Client: What surface does this minibinder cover on the FKBP-type peptidyl-prolyl cis-trans isomerase from Enterobacter?

The target is: IELDPAWVMQGLQDMANRQPLRMSRDQVDTIMVTLNEIYMEKAREVRERQQTEGRAYQSAFMKEKGASRDAGSLYRVVDAGRGKRIKASDMVTLSVSGTLPDGTVFDGSGQSGQSKTAKVGALMPAVAIGLQKISRGGHIKVVVPPEKGYGDAGLPPVIPGGATLIFDITVADEG

The starting binder is: MFDFKKYELLVGKASKKFKKAVKKVYKLYEKFISSGDYDEDDLELFEKYFQLFIKLIQIKFLS

Here is the predicted structure of the unmutated complex.
Amino acid sequence: IELDPAWVMQGLQDMANRQPLRMSRDQVDTIMVTLNEIYMEKAREVRERQQTEGRAYQSAFMKEKGASRDAGSLYRVVDAGRGKRIKASDMVTLSVSGTLPDGTVFDGSGQSGQSKTAKVGALMPAVAIGLQKISRGGHIKVVVPPEKGYGDAGLPPVIPGGATLIFDITVADEG
Amino acid sequence: MFDFKKYELLVGKASKKFKKAVKKVYKLYEKFISSGDYDEDDLELFEKYFQLFIKLIQIKFLS
């Protein structure tokens, strides 16, 4: 029998309303053991797939013209922008799209037309390094291996363990 | 005392639907506690049900 989060939520509501419960403490403990085993098996499978797909993506990325490595992450300047090179002390307005190698979106804010104004030096290190490779109006693609991202643990529920992260970043013109 | 902030950190940038569900559990917990009519075993069982709920959600995110 497949256990549904909504069914468990009903149990919590019943308890709060002082209604009888169908599951004993022992039954909950037994189910949790099984769920932990299922979770760990699925997490391992996901992590292994992420590692394999990530390594393949990184290799393919480095074959692209203009690709480079810096501080463990990979970079390709799509548009250098104009004017003075961005510095860590600068405030910039940027649009970010974050995806996994298979195209799964974990940060779709840039795709929805959203932008963010931030101090470059306060951003994720790989992103900060990437921004300093371009000027305002520029466009850079940043590929972050898991060891420079969220490692084997990931950032549940949006970033799986072992994930390579792809950031597509554009910076607003003079602002 | 049960630390709901720990579970919010696990959610991260979770879907709007999941965040709404976790907030509903916080309200149920507050109702349960404010009643004053519970013992330590009741509180522990509430926490076990919540942990079960979170684990099911975590498994679903891996799918």
């Amino acid at each position: 029998i497949e256990l549904d989060p909504a069914w468990v939520m009903q149990g919590l509501q019943d308890m709060a309303n002082r209604q009888p419960l169908r599951m004993s403490r022992d039954q909950v403990d037994t189910i949790m053991v099984t769920l932990n085993e299922i979770y760990m098996e699925k997490a391992r499978e996901v992590r292994e797939r992420q590692q394999t797909e990530g390594r393949a993506y990184q290799s393919a990325f480095m074959k692209e013209k203009g690709a480079s490595r810096d501080a463990g992450s990979l970079y390709r300047v799509v548009d250098a922008g104009r004017g003075k090179r961005i510095k860590a002390s600068d405030m910039v307005t940027l649009s970010v799209s974050g995806t996994l190698p298979d195209g799964t979106v974990f940060d779709g804010s840039g795709q929805s037309g959203q932008s963010k104004t931030a101090k470059v030096g306060a951003l994720m290190p790989a992103v900060a390094i990437g921004l300093q490779k371009i000027s305002r109006g520029g466009h850079i693609k940043v590929v972050v291996p898991p060891e420079k991202g969220y490692g084997d643990a990931g950032l549940p529920p949006v970033i799986p363990g072992g994930a390579t992260l792809i950031f597509d970043i554009t910076v607003a013109d003079e602002g | 005392m049960f630390d709901f902030k720990k579970y919010e950190l696990l959610v991260g940038k979770a879907s709007k639907k999941f965040k709404k569900a976790v907030k509903k559990v916080y309200k149920l917990y507050e109702k349960f506690i404010s009643s004053g009519d519970y013992d330590e075993d009741d509180l522990e069982l509430f926490e076990k049900y919540f942990q079960l709920f979170i684990k099911l959600i975590q498994i679903k995110f891996l799918s």

Consultant: Mostly a hydrophobic stretch along the target's N-terminal helices, including L12, M15, L35 and Y39, plus a loop at P157. The binder's third helix makes most of the contacts. All structures and outcomes here come from computation, not measurement. Each step is compared with the best design so far, the reference.

Client: What do the binder substitutions K48Q, K55R and L56V do?

Consultant: Predicted affinity decreases. Q48 trades a salt bridge with target D29 for a hydrogen bond, and the shorter V56 loses target D4 and L35. R55 keeps lysine's partners, so the other two are likelier causes.

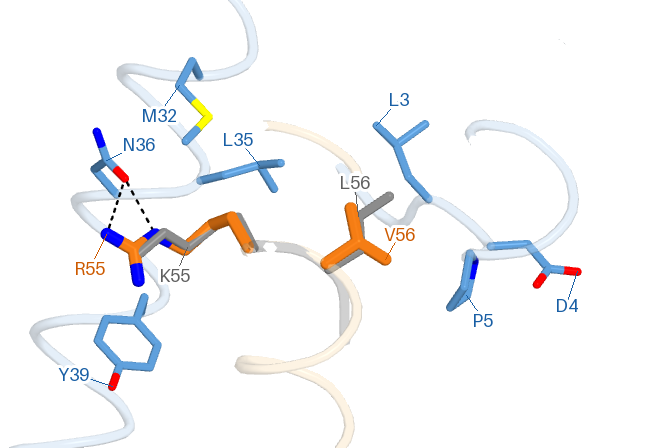
K55R and L56V near target L3, L35 and Y39, with old side chains gray, new ones orange and target residues blue. Throughout, dashed lines are the polar contacts of just the one model drawn; the description keeps to bonds found in a majority of the models.

Client: And G12S, A21G and F32M?

Consultant: Predicted affinity increases greatly, and this becomes the reference. Binder positions 12 and 21 make little contact, while methionine covers target M15 and A16 as phenylalanine does. Binder Y38 gains hydrogen bonds to their backbone, and binder K24 reaches target Q13. Flexible methionine may let its neighbors settle, but no substitution is isolated.

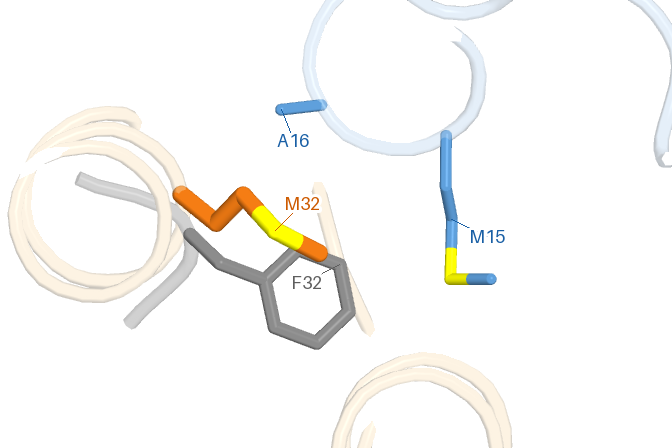
F32M beside target M15 and A16.

Client: What about F18Y, L45N and K60V?

Consultant: The set is computed to be unfavorable. N45 hydrogen-bonds to target R25 but leaves M15, Y18 gains target P5 and A6, and V60 has no lasting contact. A polar amide probably suits leucine's greasy site poorly.

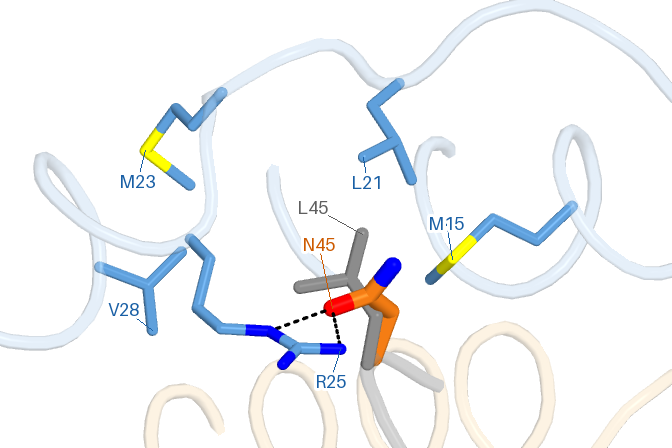
L45N among target M15, L21 and R25.

Client: How do F18A, Y38F and Q51K fare?

Consultant: Predicted affinity is essentially unchanged, so the reference stays. F38 loses the backbone hydrogen bonds but still lies against target A16 and R18, suggesting that the ring matters more than the hydroxyl. A18 and K51 hardly engage the target.

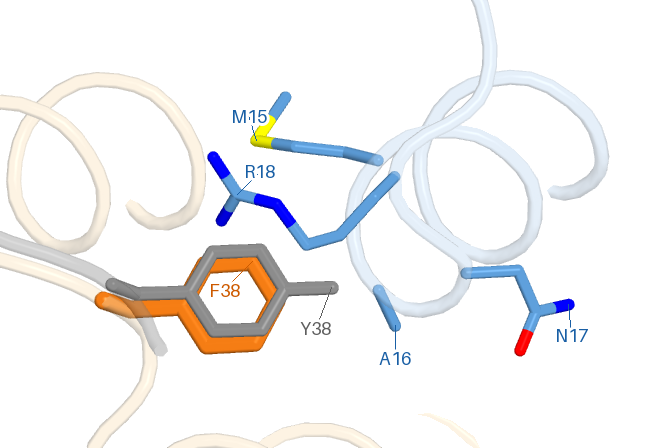
Y38F beside target M15, A16 and R18.

Client: V25S, K55E and Q58I?

Consultant: Predicted affinity decreases. E55 loses target Y39 and the hydrogen bond to N36, S25 only grazes target M9, and I58 retains target Y39. Glutamate's shorter reach or reversed charge may be responsible, as may serine's weaker packing.

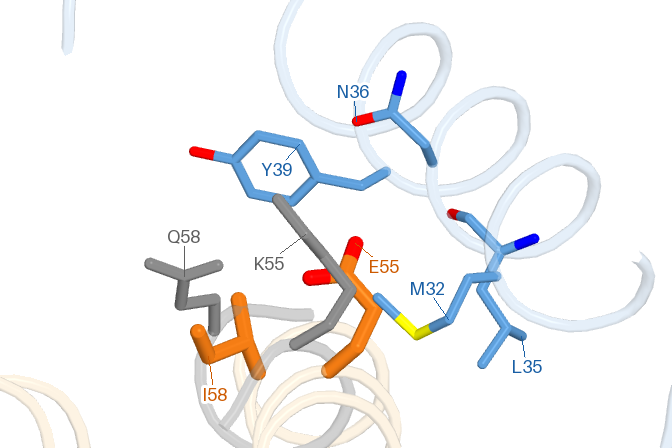
K55E and Q58I near target N36 and Y39.

Client: What happens with F18M, K31Q and F53G?

Consultant: They are computed to be strongly unfavorable. G53 removes the ring covering target P5 and M9, and Q31 loses a hydrogen bond to target N17. M18 reaches target P5, A6 and M9 without compensating. Glycine probably leaves a cavity and may loosen the helix.

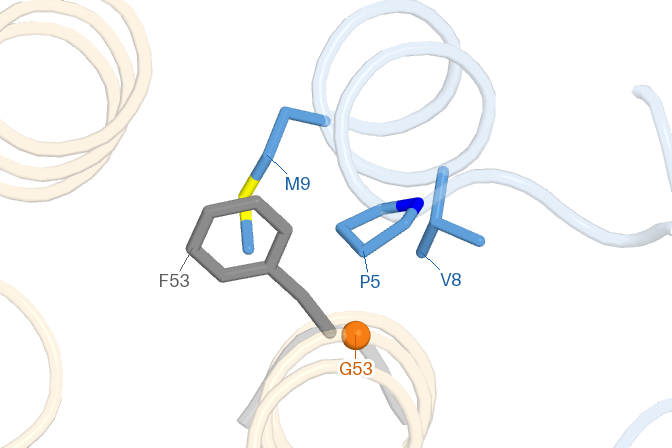
F53G opposite target P5, V8 and M9.

Client: And F18Y, Y38H and L56K?

Consultant: Predicted affinity decreases sharply. H38 gives up tyrosine's hydrogen bonds and its contact with target A16, while Y18 gains target P5. K56 hydrogen-bonds to the backbone of target L3, but puts a charge among nonpolar L3, P5 and L35, where shedding water is probably costly.

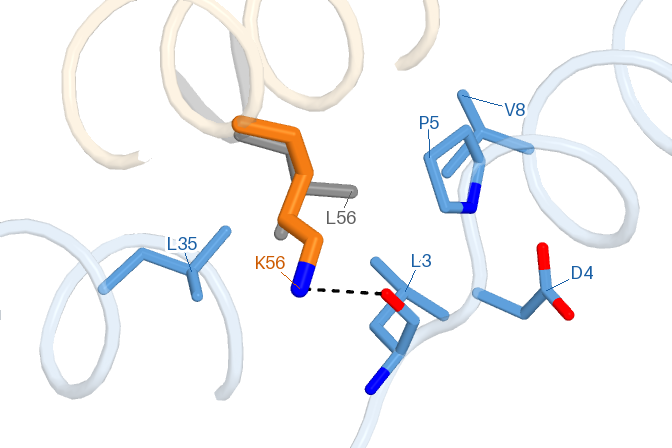
L56K among target L3, P5 and L35.

Client: What of K5E, G21A and L45I?

Consultant: They are computed to be neutral and are not kept. I45 holds target L21 and R25 while losing M15, so another hydrophobic residue seems tolerable here. E5 has no stable contact, and A21, like glycine, only brushes target M9.

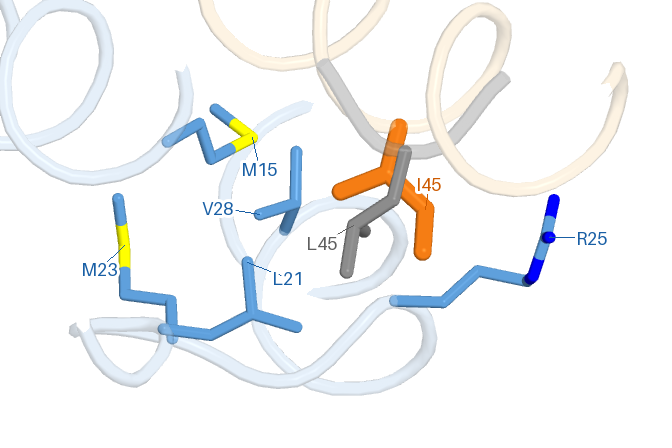
L45I near target M15, L21 and R25.

Client: V25A, L28R and L56V?

Consultant: This step is computed to be unfavorable. R28 leaves target L12 and Q13, hydrogen-bonds to the A16 backbone and approaches the similarly charged R18. A25 moves from target M9 to M15, and V56 from target L3, P5 and L35 to V8. Repulsion may contribute, but the whole binder shifts, obscuring the cause.

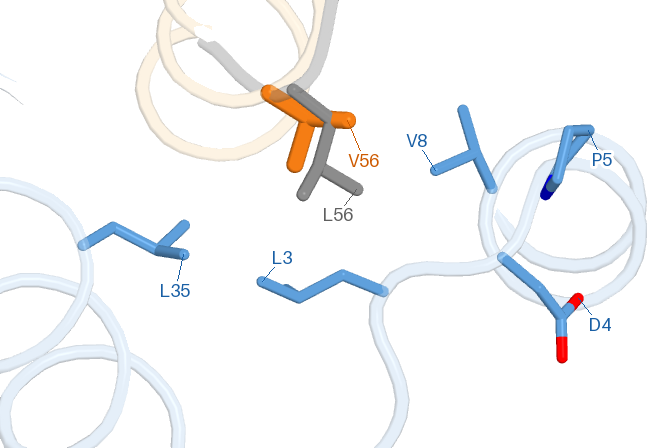
L56V with target L3, P5, V8 and L35.

Client: How about L10M, K13E and F46Q?

Consultant: There is a large decrease in predicted affinity. Q46 keeps target M15 but loses L12, E13 loses target V158, and M10 remains peripheral. Replacing an aromatic ring with an amide on this nonpolar patch is a plausible cause.

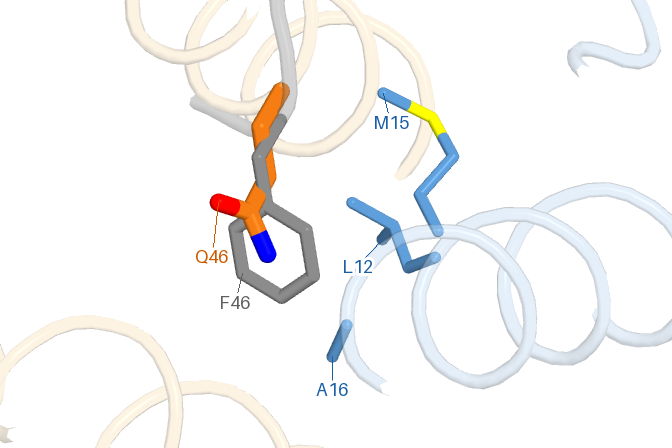
F46Q beside target L12 and M15.

Client: And L28V, D41P and L62K?

Consultant: Together they are computed to be highly unfavorable. V28 keeps only target A16, and K62 largely withdraws from target Y39, K42 and A43, perhaps repelled by that lysine. P41 preserves a backbone hydrogen bond with target R25, though proline could strain the binder.

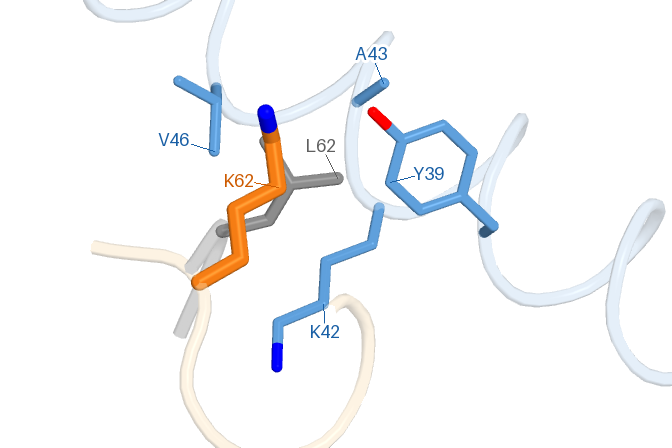
L62K near target Y39, K42 and A43.

Client: What do F18L, L45I and Y49F give?

Consultant: Predicted affinity decreases greatly. Without the hydroxyl, F49 cannot hydrogen-bond to the backbone of target R22 and M23, and it also loses G11. Binder L18 makes no persistent contact, and I45, tolerated earlier, keeps its partners, so the missing hydroxyl is the likeliest explanation.

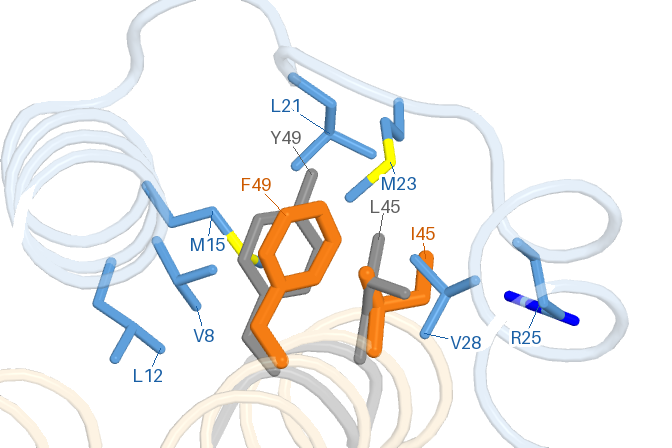
Y49F and L45I among target L12, M15, M23 and R25.

Client: Q51H, L56V and L62E?

Consultant: The combination is computed to be unfavorable. V56 again falls short of target L35. E62 gains target P157 and a hydrogen bond to Y39 but abandons K42 and A43, while H51 stays marginal. Lost leucine packing at either site could explain it.

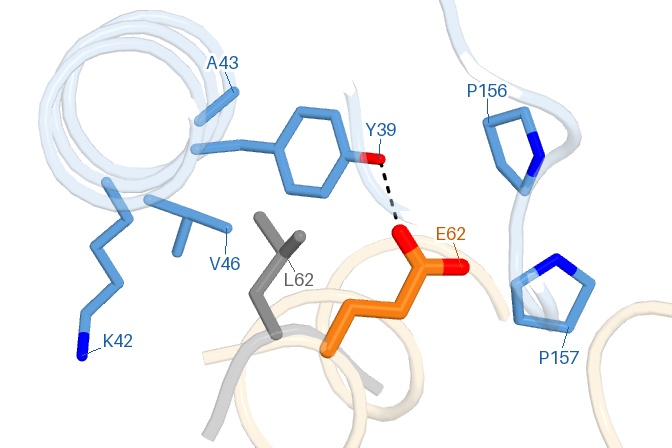
L62E near target Y39, K42, A43 and P157.

Client: What about L9V, M32V and F46W?

Consultant: Predicted affinity decreases steeply. Binder V32 loses close contact with target M15 and A16, and V9 merely skims target P157. W46 keeps target L12 and M15 and adds a backbone hydrogen bond, yet binder L28 loses target L12 and Q13. Tryptophan may crowd the site, or valine may be too short.

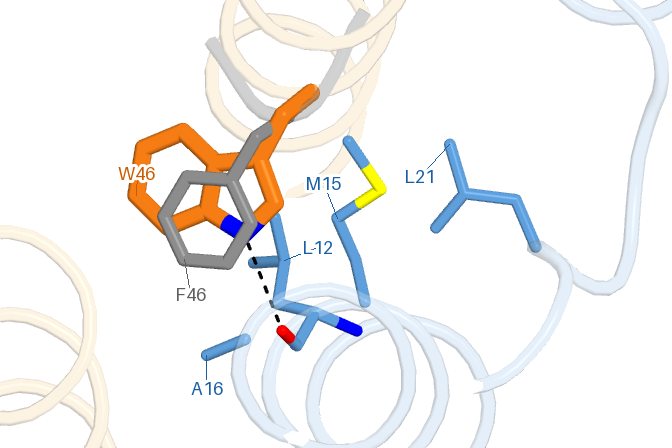
F46W beside target L12 and M15.

Client: And K19Q, Q51K and K55R?

Consultant: These are computed to be favorable and enter the reference. R55 keeps target M32, L35 and Y39 and the hydrogen bond to N36, while Q19 and K51 contribute little contact. Binder L9 and L10 gain the target's P157 loop, but other contacts disappear, so the contacts do not clearly explain the gain.

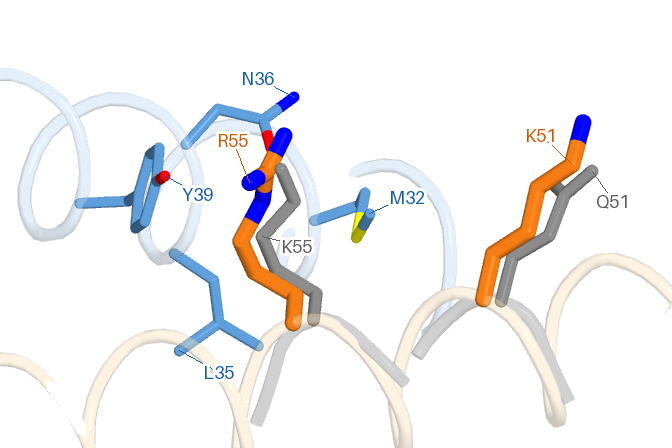
K55R and Q51K near target M32, L35, N36 and Y39.

Client: How do V22P, L28M and F61L compare?

Consultant: Predicted affinity stays about level, and the reference stands. M28 adds target L12 to Q13 and A16, L61 keeps target P157, and P22 loses only a glancing contact. Both hydrophobic exchanges appear tolerated.

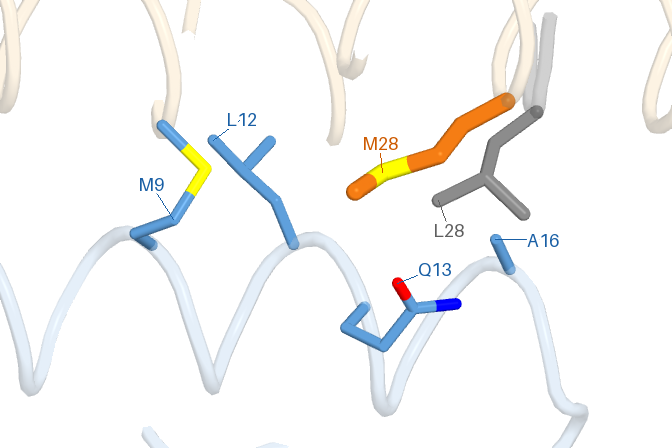
L28M beside target L12, Q13 and A16.

Client: K13R, Y38N and L45Q?

Consultant: They are computed to be very unfavorable. N38 exchanges ring contacts with target A16 and R18 for a hydrogen bond to R18, Q45 loses target L21, and R13 retains target P157. Binder E44 also loses its salt bridge to target R25. Amides again seem poor replacements for hydrophobic surface.

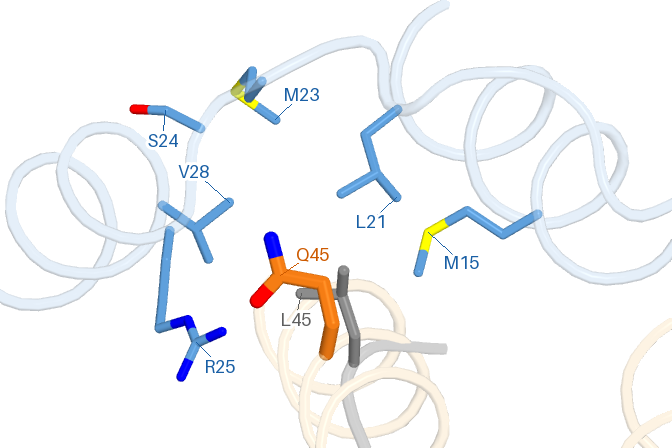
L45Q among target M15, L21 and R25.

Client: Which design comes out best, and what does this target want?

Consultant: The best carries G12S, K19Q, A21G, F32M, Q51K and K55R, with predicted affinity far above the start: MFDFKKYELLVSKASKKFQKGVKKVYKLYEKMISSGDYDEDDLELFEKYFKLFIRLIQIKFLS

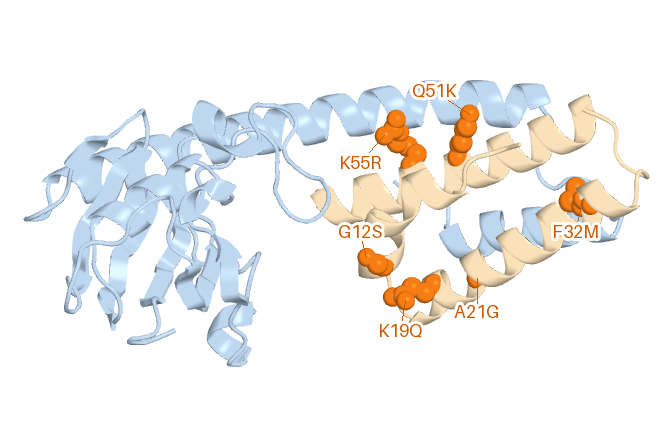
The final complex, with the target pale blue, the binder pale orange and substituted side chains as orange spheres.

Consultant: The predictions favor a hydrophobic face on the binder's third helix: leucine or isoleucine at 45, phenylalanine at 46 and 53, and leucine at 56 and 62, alongside the unvaried L52 and I59. They also favor binder Y49, whose hydroxyl reaches the target backbone, and a long, positive side chain at 55. Elsewhere on the binder, they prefer leucine or methionine at 28, methionine at 32, and tyrosine or phenylalanine at 38.

They disfavor shortening those hydrophobic side chains or making them polar or charged, even when a new hydrogen bond forms. Because the substitutions come in groups, each preference remains an inference.